# Designing a minibinder for a Bacillota amino acid-binding protein

Our target is an amino acid-binding protein from Bacillota.

Target sequence: MLKQLSVLIENKKGSLAEVTSMLKDKDINIRAIAAFDTPDYGILRLIVDVPERAKDALEECGYGVVLTDVIAVELEDEKGALNGILTVLEEEDLQIEYIYSFVIRNHASPLMILKVNDLDQAISILGDNKIKVANRNDIHK

Starting binder: GIKVEVESVDDNGERVFIWLSATYEDDDGEEYDFDMFIMRKNPGFTDEELEKFVQDDMDALLALVKILLN

Co-folded model of the target and the binder:
């Protein structure tokens, strides 16, 4: 399990770039990112190497930040691996709130991030399908 | 330079699936490819809101690629 940052952002141009630039200025590496807009506001979700430090830094800049437990899967083969996992999750009827991934093709250790309602169920389903859950050491690569 | 594209947007009423890509070619001709995928519960977007949401995710991908390449 990993800690995800959820950052509340205004639905305006440039808000997302401010957050990502600030994290880079603090030498915090981003491993995955997605924007989750609603009609009223945006939520920027990130996986970073040092989540507690990132939260403190963003809060010092005035952002609302929450840490959330999520499952990360390290993709073994970029080609088709993500689609294979999606097929398994659909077939097993797992209760998933959201999925996101960020992949650099031909780069090691891409991650797929899952937010689920039942952690034990998700780990069991992934294990039964021989899909390895990443740990904190895997995100530092 | 950097080129960001929407590969697909699927909205089945319950969930939205967004697939984005970016490519970058440096001065030496080396090419870098990036993919972003998002699946989420559909919060009831109008067509216009969905277009804005997709654009916001494209901007996220662009911002991240720029940071990783600097």
């Amino acid at each position: 399990m990993l800690k995800q940052l959820s950052v509340l952002i205004e639905n305006k141009k440039g808000s997302l770039a401010e957050v990502t630039s600030m994290l880079k200025d603090k030498d915090i590496n981003i491993r995955a990112i997605a924007a989750f807009d609603t009609p009223d506001y945006g939520i920027l979700r990130l996986i970073v190497d040092v989540p507690e430090r990132a939260k403190d830094a963003l809060e010092e800049c005035g952002y609302g930040v929450v840490l959330t437990d999520v499952i990360a899967v390290e993709l073994e083969d970029e080609k088709g691996a993500l689609n294979g996992i999606l097929t398994v999750l659909e077939e097993e009827d797992l209760q998933i709130e959201y999925i996101y991934s960020f992949v650099i093709r031909n780069h090691a250790s891409p991650l797929m991030i899952l937010k689920v309602n039942d952690l034990d169920q998700a780990i069991s389903i992934l294990g039964d399908n021989k899909i390895k859950v990443a740990n904190r050491n895997d995100i530092h690569k | 330079g950097i080129k960001v594209e929407v590969e697909s947007v699927d909205d089945n009423g319950e969930r939205v699936f967004i697939w984005l890509s970016a490519t970058y070619e440096d001065d030496d001709g080396e090419e870098y490819d990036f993919d972003m995928f998002i699946m989420r519960k559909n919060p009831g977007f109008t067509d216009e809101e969905l277009e804005k949401f997709v654009q916001d995710d494209m901007d996220a991908l662009l911002a991240l690629v720029k940071i990783l390449l600097n």

Every structure and binding outcome here is a computational prediction, and none has been measured.

## Step 1: Phe37→Leu and Arg40→His

We begin with Phe37→Leu and Arg40→His, and get a far poorer predicted binder. On the binder's third strand, Phe37 nestles against target Leu82, Leu86 and Ile99, while Arg40 meets target Phe36 and hydrogen-bonds to the Asp37 backbone. The variant cannot be placed reliably; perhaps leucine underfills that hydrophobic patch.

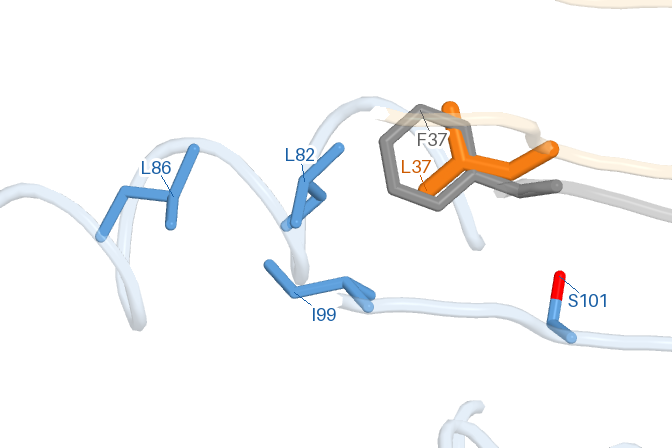
Phe37→Leu, with the old side chain gray, the new one orange, and target Leu82, Leu86, Ile99 and Ser101 blue. Only one of the repeated predictions is pictured each time, with dashes for its possible hydrogen bonds; the text follows the consensus of the predictions, so the two can differ.

## Step 2: Phe45→Met and Lys52→Arg

Back on the starting design, Phe45→Met with Lys52→Arg is far inferior by the score. The binder's loop residue Phe45 and helix residue Lys52 only graze the target near its Asp37, so their contacts don't explain why no dependable pose emerges.

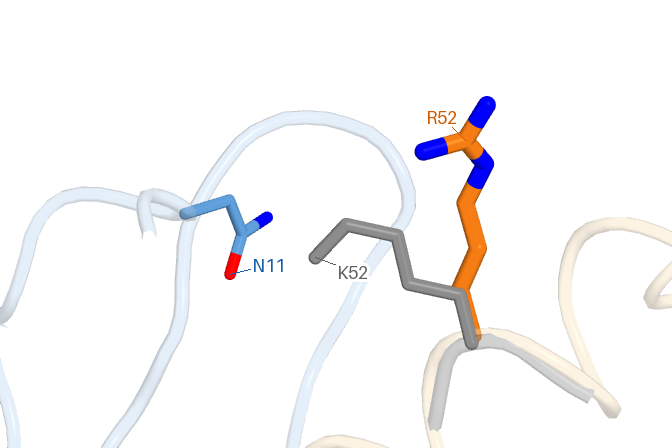
Lys52→Arg and target Asn11, with the variant overlaid on the earlier pose.

## Step 3: Met36→Leu and Met39→Arg

Met36→Leu with Met39→Arg makes a much poorer predicted binder. On the third strand, Met36 touches target Ile33, and Met39 lies against target Ile96, Tyr98 and Ile99. The new placement is uncertain, but burying a charge among those residues is probably costly.

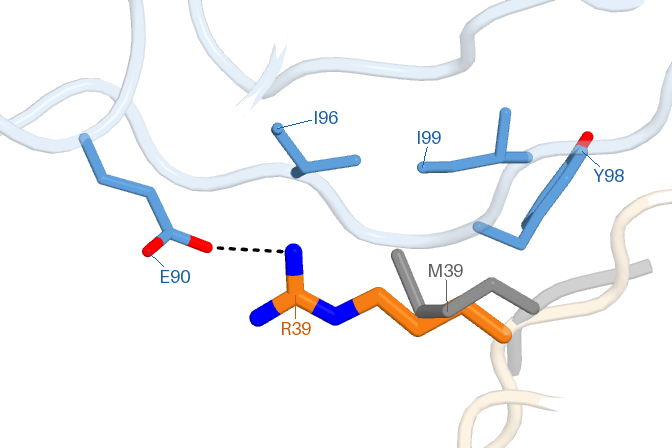
Met39→Arg with target Glu90, Ile96, Tyr98 and Ile99.

## Step 4: Asp59→Ala and Ile67→Ser

On the binder's helix, Asp59→Ala with Ile67→Ser is inferior by the score. Asp59 merely brushes target Leu16, whereas Ile67 rests on target Thr20 and Lys24. Small, polar serine may give up that packing, though we have no trustworthy pose to check.

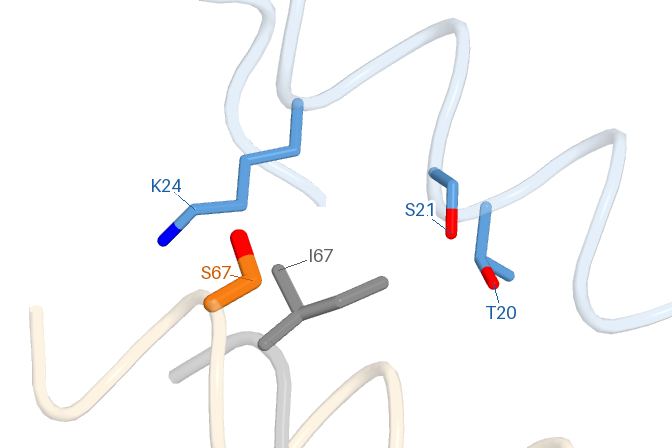
Ile67→Ser, overlaid on the earlier pose, with target Thr20, Ser21 and Lys24.

## Step 5: Met39→Leu and Asn70→Tyr

Now take Met39→Leu with Asn70→Tyr: a far poorer predicted binder, with no clear docking position. The binder's terminal Asn70 hardly reaches target Lys24, while Met39 is well packed. Branched leucine may fit where flexible methionine did only awkwardly, but we can't separate the mutations.

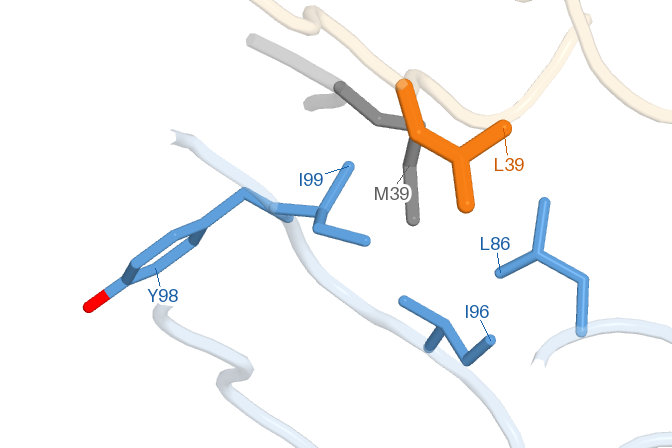
Met39→Leu with target Leu86, Ile96, Tyr98 and Ile99.

## Step 6: Ile67→Lys and Leu68→Arg

By the score, Ile67→Lys with Leu68→Arg is far inferior. The original helix residues cover target Thr20, Lys24 and Phe102. The variant's pose is unresolved; plausibly, two positive charges spoil nonpolar packing and repel the target's lysine.

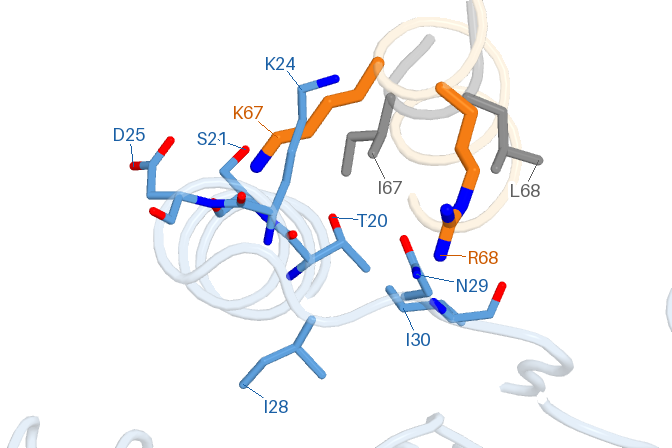
Ile67→Lys and Leu68→Arg, overlaid on the earlier pose, with target Thr20, Lys24, Asp25 and Ile30.

## Step 7: Phe45→Leu and Leu64→Asn

Phe45→Leu with Leu64→Asn gives a much poorer predicted binder that cannot be positioned confidently. Binder Phe45 is peripheral, but Leu64 reaches from the helix to target Ile30, Ile33 and Phe102. An amide there would likely shed water without finding hydrogen-bond partners.

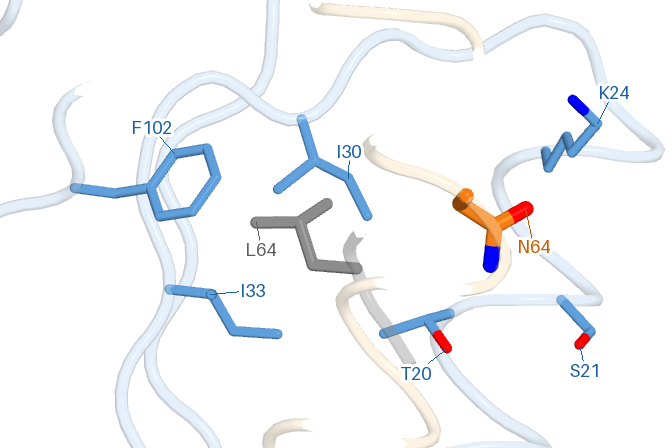
Leu64→Asn, overlaid on the earlier pose, with target Ile30, Ile33 and Phe102.

## Step 8: Phe37→Ile and Asp56→Thr

Next, Phe37→Ile with Asp56→Thr proves far inferior by the score. Threonine removes a negative charge from the helix beside target Asp37, which ought to help. So suspicion falls on losing the binder's aromatic ring, although no reliable pose confirms it.

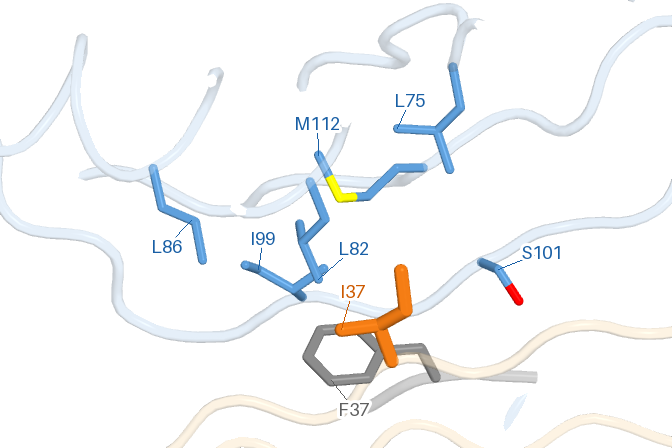
Phe37→Ile with target Leu82, Leu86, Ile99 and Ser101.

## Step 9: Lys41→Arg and Lys52→Arg

Lys41→Arg with Lys52→Arg is a better predicted binder and becomes the running best. The local contacts don't say why: strand position 41 still skims target Glu97, and Arg52 approaches the like-charged target Lys12.

Elsewhere, binder Arg15 trades its hydrogen bond to target Ile96 for a salt bridge with Glu90, and binder Trp19 and Asp35 gain packing against target Glu78 and Arg105, respectively. Those shifts may contribute.

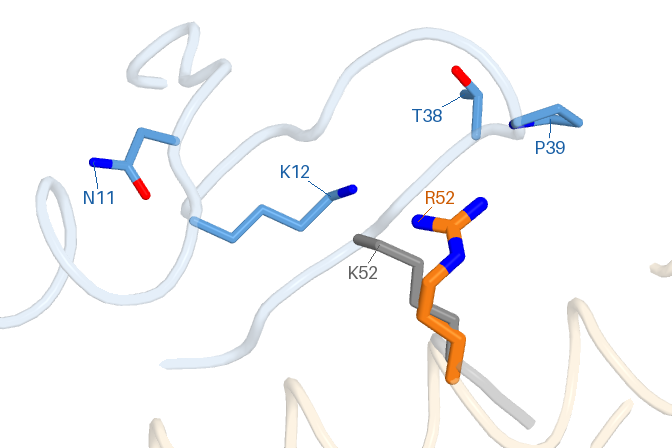
Lys52→Arg with target Asn11, Lys12, Thr38 and Pro39.

## Step 10: Arg15→Asn and Phe37→Tyr

From that new running best, Arg15→Asn with Phe37→Tyr yields a far poorer predicted binder of uncertain placement. On the second strand, asparagine cannot keep the salt bridge to target Glu90. Tyrosine's hydroxyl may also be unwelcome beside target Leu82 and Ile99.

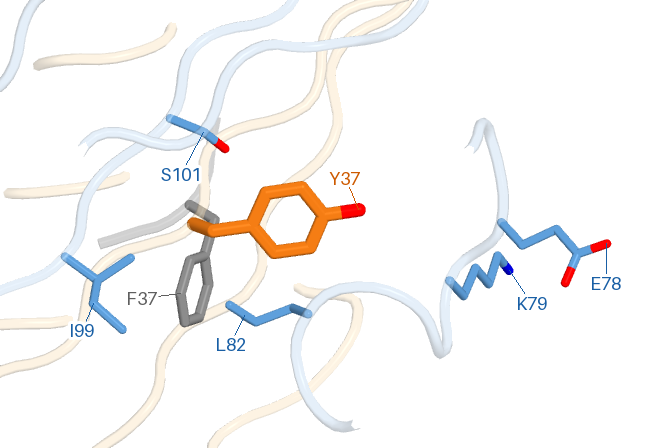
Phe37→Tyr with target Glu78, Leu82, Ile99 and Ser101.

## Step 11: Met39→Ile and Ala63→Met

Met39→Ile with Ala63→Met is greatly inferior by the score. Without a credible pose, we can only infer that isoleucine fits poorly against target Ile96 and Ile99, or that methionine crowds target Leu16, where the helix had just a methyl group.

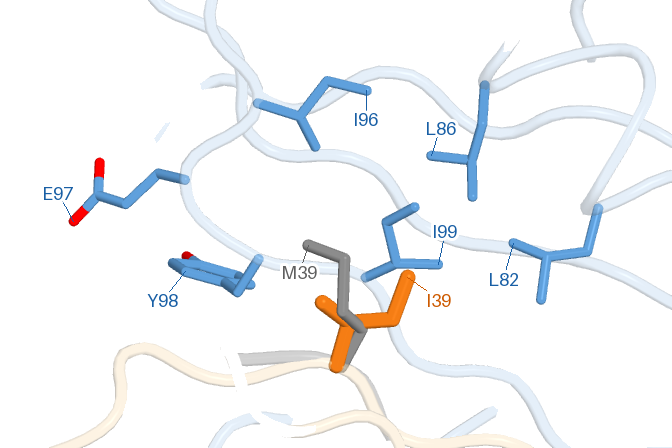
Met39→Ile, overlaid on the earlier pose, with target Ile96, Tyr98 and Ile99.

## Step 12: Asp35→Glu and Arg52→Pro

With Asp35→Glu and Arg52→Pro, we get a much poorer predicted binder and no settled pose. On the third strand, Asp35 pairs with the backbone of target Val103 and forms a salt bridge with Arg105. Glutamate keeps the charge but may overreach, while proline probably disrupts the binder's helix.

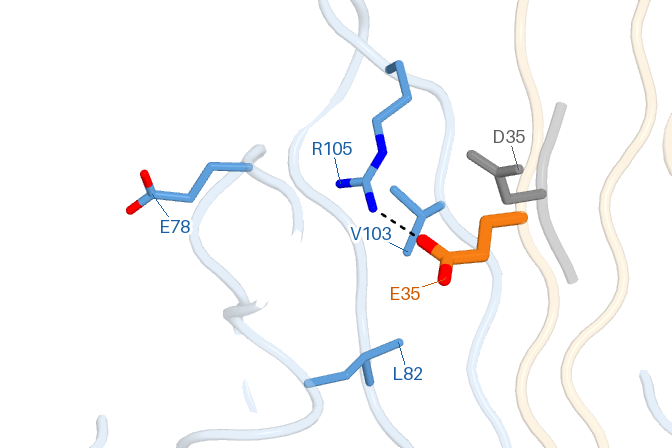
Asp35→Glu with target Glu78, Val103 and Arg105.

## Step 13: Arg41→Lys and Phe53→Tyr

The reversal Arg41→Lys, paired with Phe53→Tyr, is far inferior by the score. Lys41 makes only glancing contact. On the helix, Tyr53 keeps target Asp37 but loses Thr38, and binder Met36 leaves target Ile33. The added hydroxyl may unsettle the packing, though either mutation could be responsible.

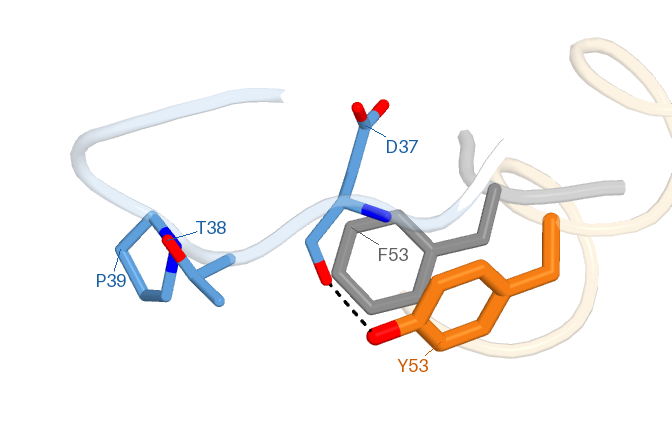
Phe53→Tyr with target Asp37, Thr38 and Pro39.

## Step 14: Asp35→Glu and Phe37→Val

Asp35→Glu with Phe37→Val is a far poorer predicted binder. Notice that glutamate retains aspartate's contacts. Valine keeps the backbone bond to target Ser101 and leans on that residue, but no longer reaches Leu82 or Ile99. That suggests the missing ring matters, without clearing glutamate.

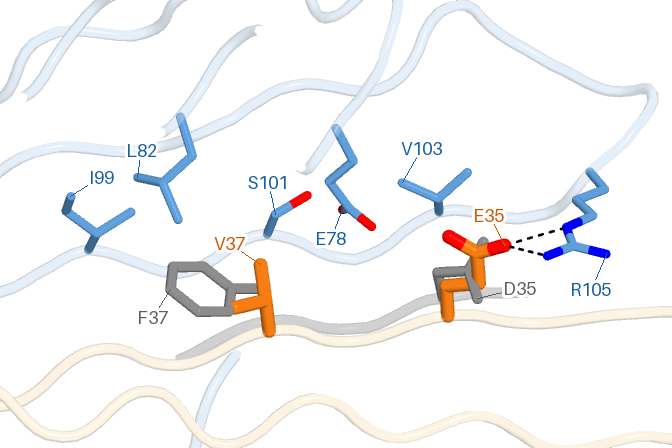
Asp35→Glu and Phe37→Val with target Leu82, Ile99, Ser101 and Arg105.

## Step 15: Arg15→Tyr and Asp57→Gln

Arg15→Tyr with Asp57→Gln is far superior by the score, and both join the running best. Position 15 exchanges its salt bridge for packing against target Ile96 and a hydrogen bond to that residue's backbone. On the helix, Gln57 preserves the packing and hydrogen bond at target Ala35.

Binder Met39 also gains target Leu86 while losing Tyr98, and binder Arg41 pairs backbones with target Glu97. Aromatic packing, longer strand pairing and an amide that is easier to bury than a charge could all help.

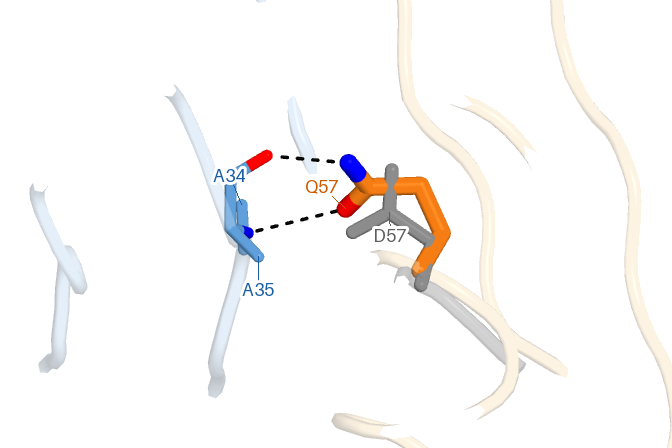
Asp57→Gln with target Ala34 and Ala35.

## Step 16: Gln57→Arg and Leu61→Tyr

Gln57→Arg with Leu61→Tyr produces a much poorer predicted binder. Yet both helix positions gain contacts: a salt bridge to target Asp37 for arginine, and target Ala34 for tyrosine. Their bulk may displace other packing, since binder positions 36, 40 and 57 stop resting on target Ile33, Phe36 and Ala35, respectively.

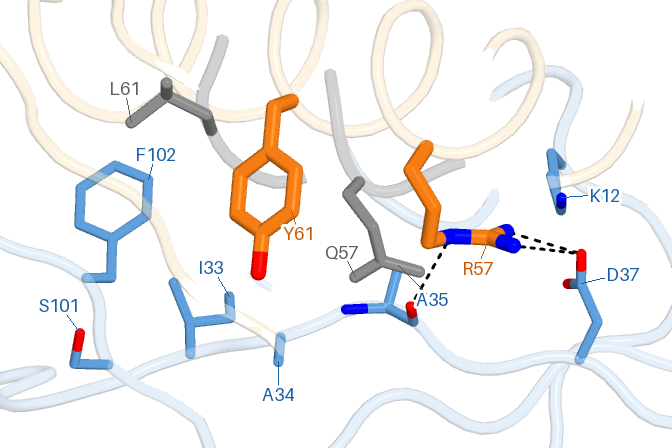
Gln57→Arg and Leu61→Tyr with target Ala34, Ala35, Asp37 and Phe102.

## Step 17: Arg40→Leu and Leu61→Val

By the score, Arg40→Leu with Leu61→Val is inferior. Leu40 still meets target Phe36, but the shorter Val61 loses target Phe102, and binder Tyr15 loses its hydrogen bond. Binder Val65 picks up Phe102, apparently without making up the difference.

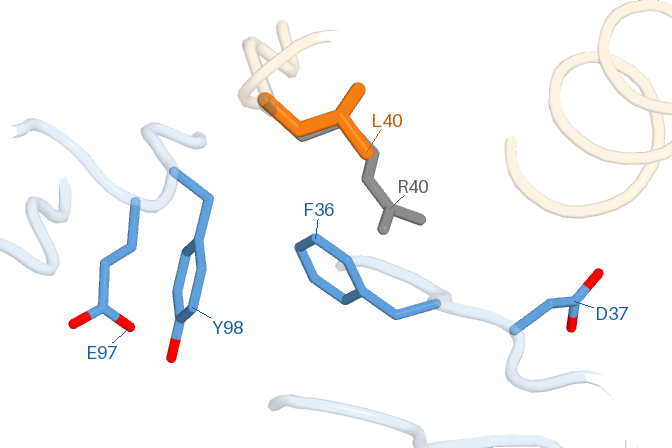
Arg40→Leu with target Phe36, Asp37, Glu97 and Tyr98.

## Step 18: Asp33→Tyr and Ala63→Gly

Asp33→Tyr with Ala63→Gly is about level by the score, so the running best stands. On the third strand, tyrosine maintains the backbone bond and packing with target Arg105; on the helix, glycine gives up target Thr20. Both positions may be tolerant, or the effects may cancel.

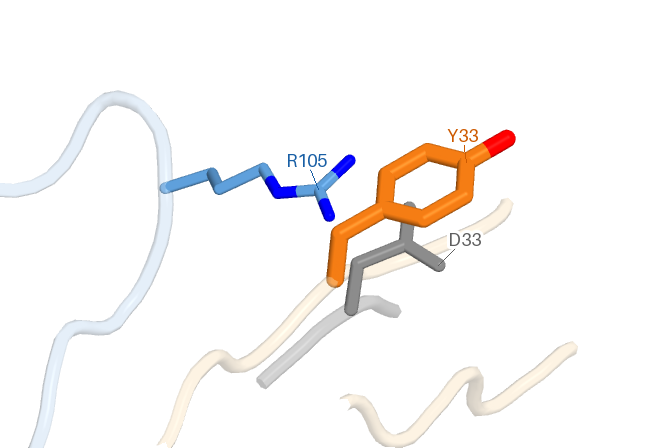
Asp33→Tyr with target Arg105.

## Step 19: Asp33→Glu and Asp56→Asn

Asp33→Glu with Asp56→Asn makes a better predicted binder, and we keep both. The longer Glu33 adds a salt bridge to its contacts with target Arg105. Neutral Asn56 hydrogen-bonds to target Asp37, where two negative charges had faced each other. Either change could explain the gain.

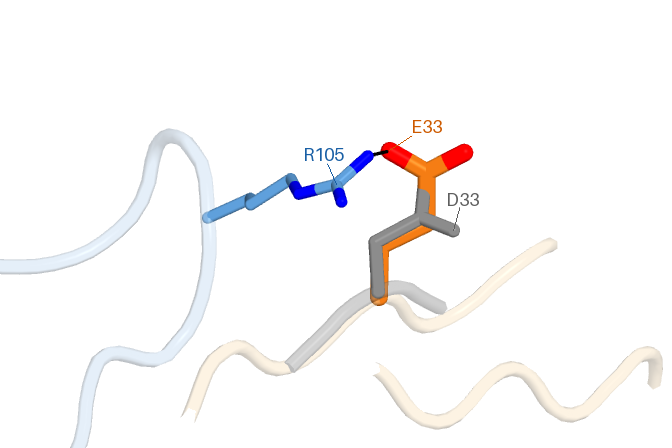
Asp33→Glu with target Arg105.

## The overall best design

The design from step 19 is a far better predicted binder than the start. It carries Arg15→Tyr, Asp33→Glu, Lys41→Arg, Lys52→Arg, Asp56→Asn and Asp57→Gln, and its interface is modelled with confidence.

Final binder: GIKVEVESVDDNGEYVFIWLSATYEDDDGEEYEFDMFIMRRNPGFTDEELERFVQNQMDALLALVKILLN

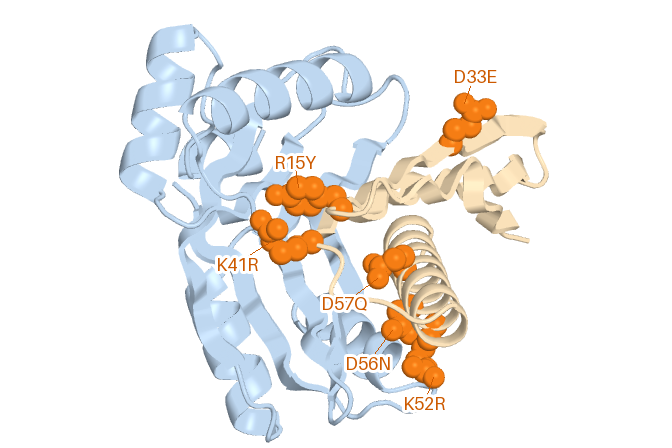
The final complex, with the target pale blue, the binder pale orange and the mutated side chains as orange spheres.

## What this target wants

Our mutations came in pairs, so these preferences are inferences. The predictions favor a binder strand, positions 33 to 41, paired with the target backbone from Arg105 to Glu97. Along it, they favor Phe37 and Met39 against the hydrophobic patch of target Leu82, Leu86, Ile96 and Ile99, with binder Tyr15 alongside, and acidic Glu33 and Asp35 facing target Arg105.

On the binder's helix, they favor neutral amides at 56 and 57, hydrogen-bonding to target Asp37 and Ala35. Leucines at 61, 64 and 68 gather around target Phe102, and binder Ile67 covers target Thr20 and Lys24.

What should we avoid? Every variant replacing binder Phe37 or Met39 is a far poorer predicted binder, even with a similar side chain. The predictions also lean against polar or charged residues at binder positions 64, 67 and 68, proline in the helix, and extra bulk at 57 and 61, even when it brings a new salt bridge.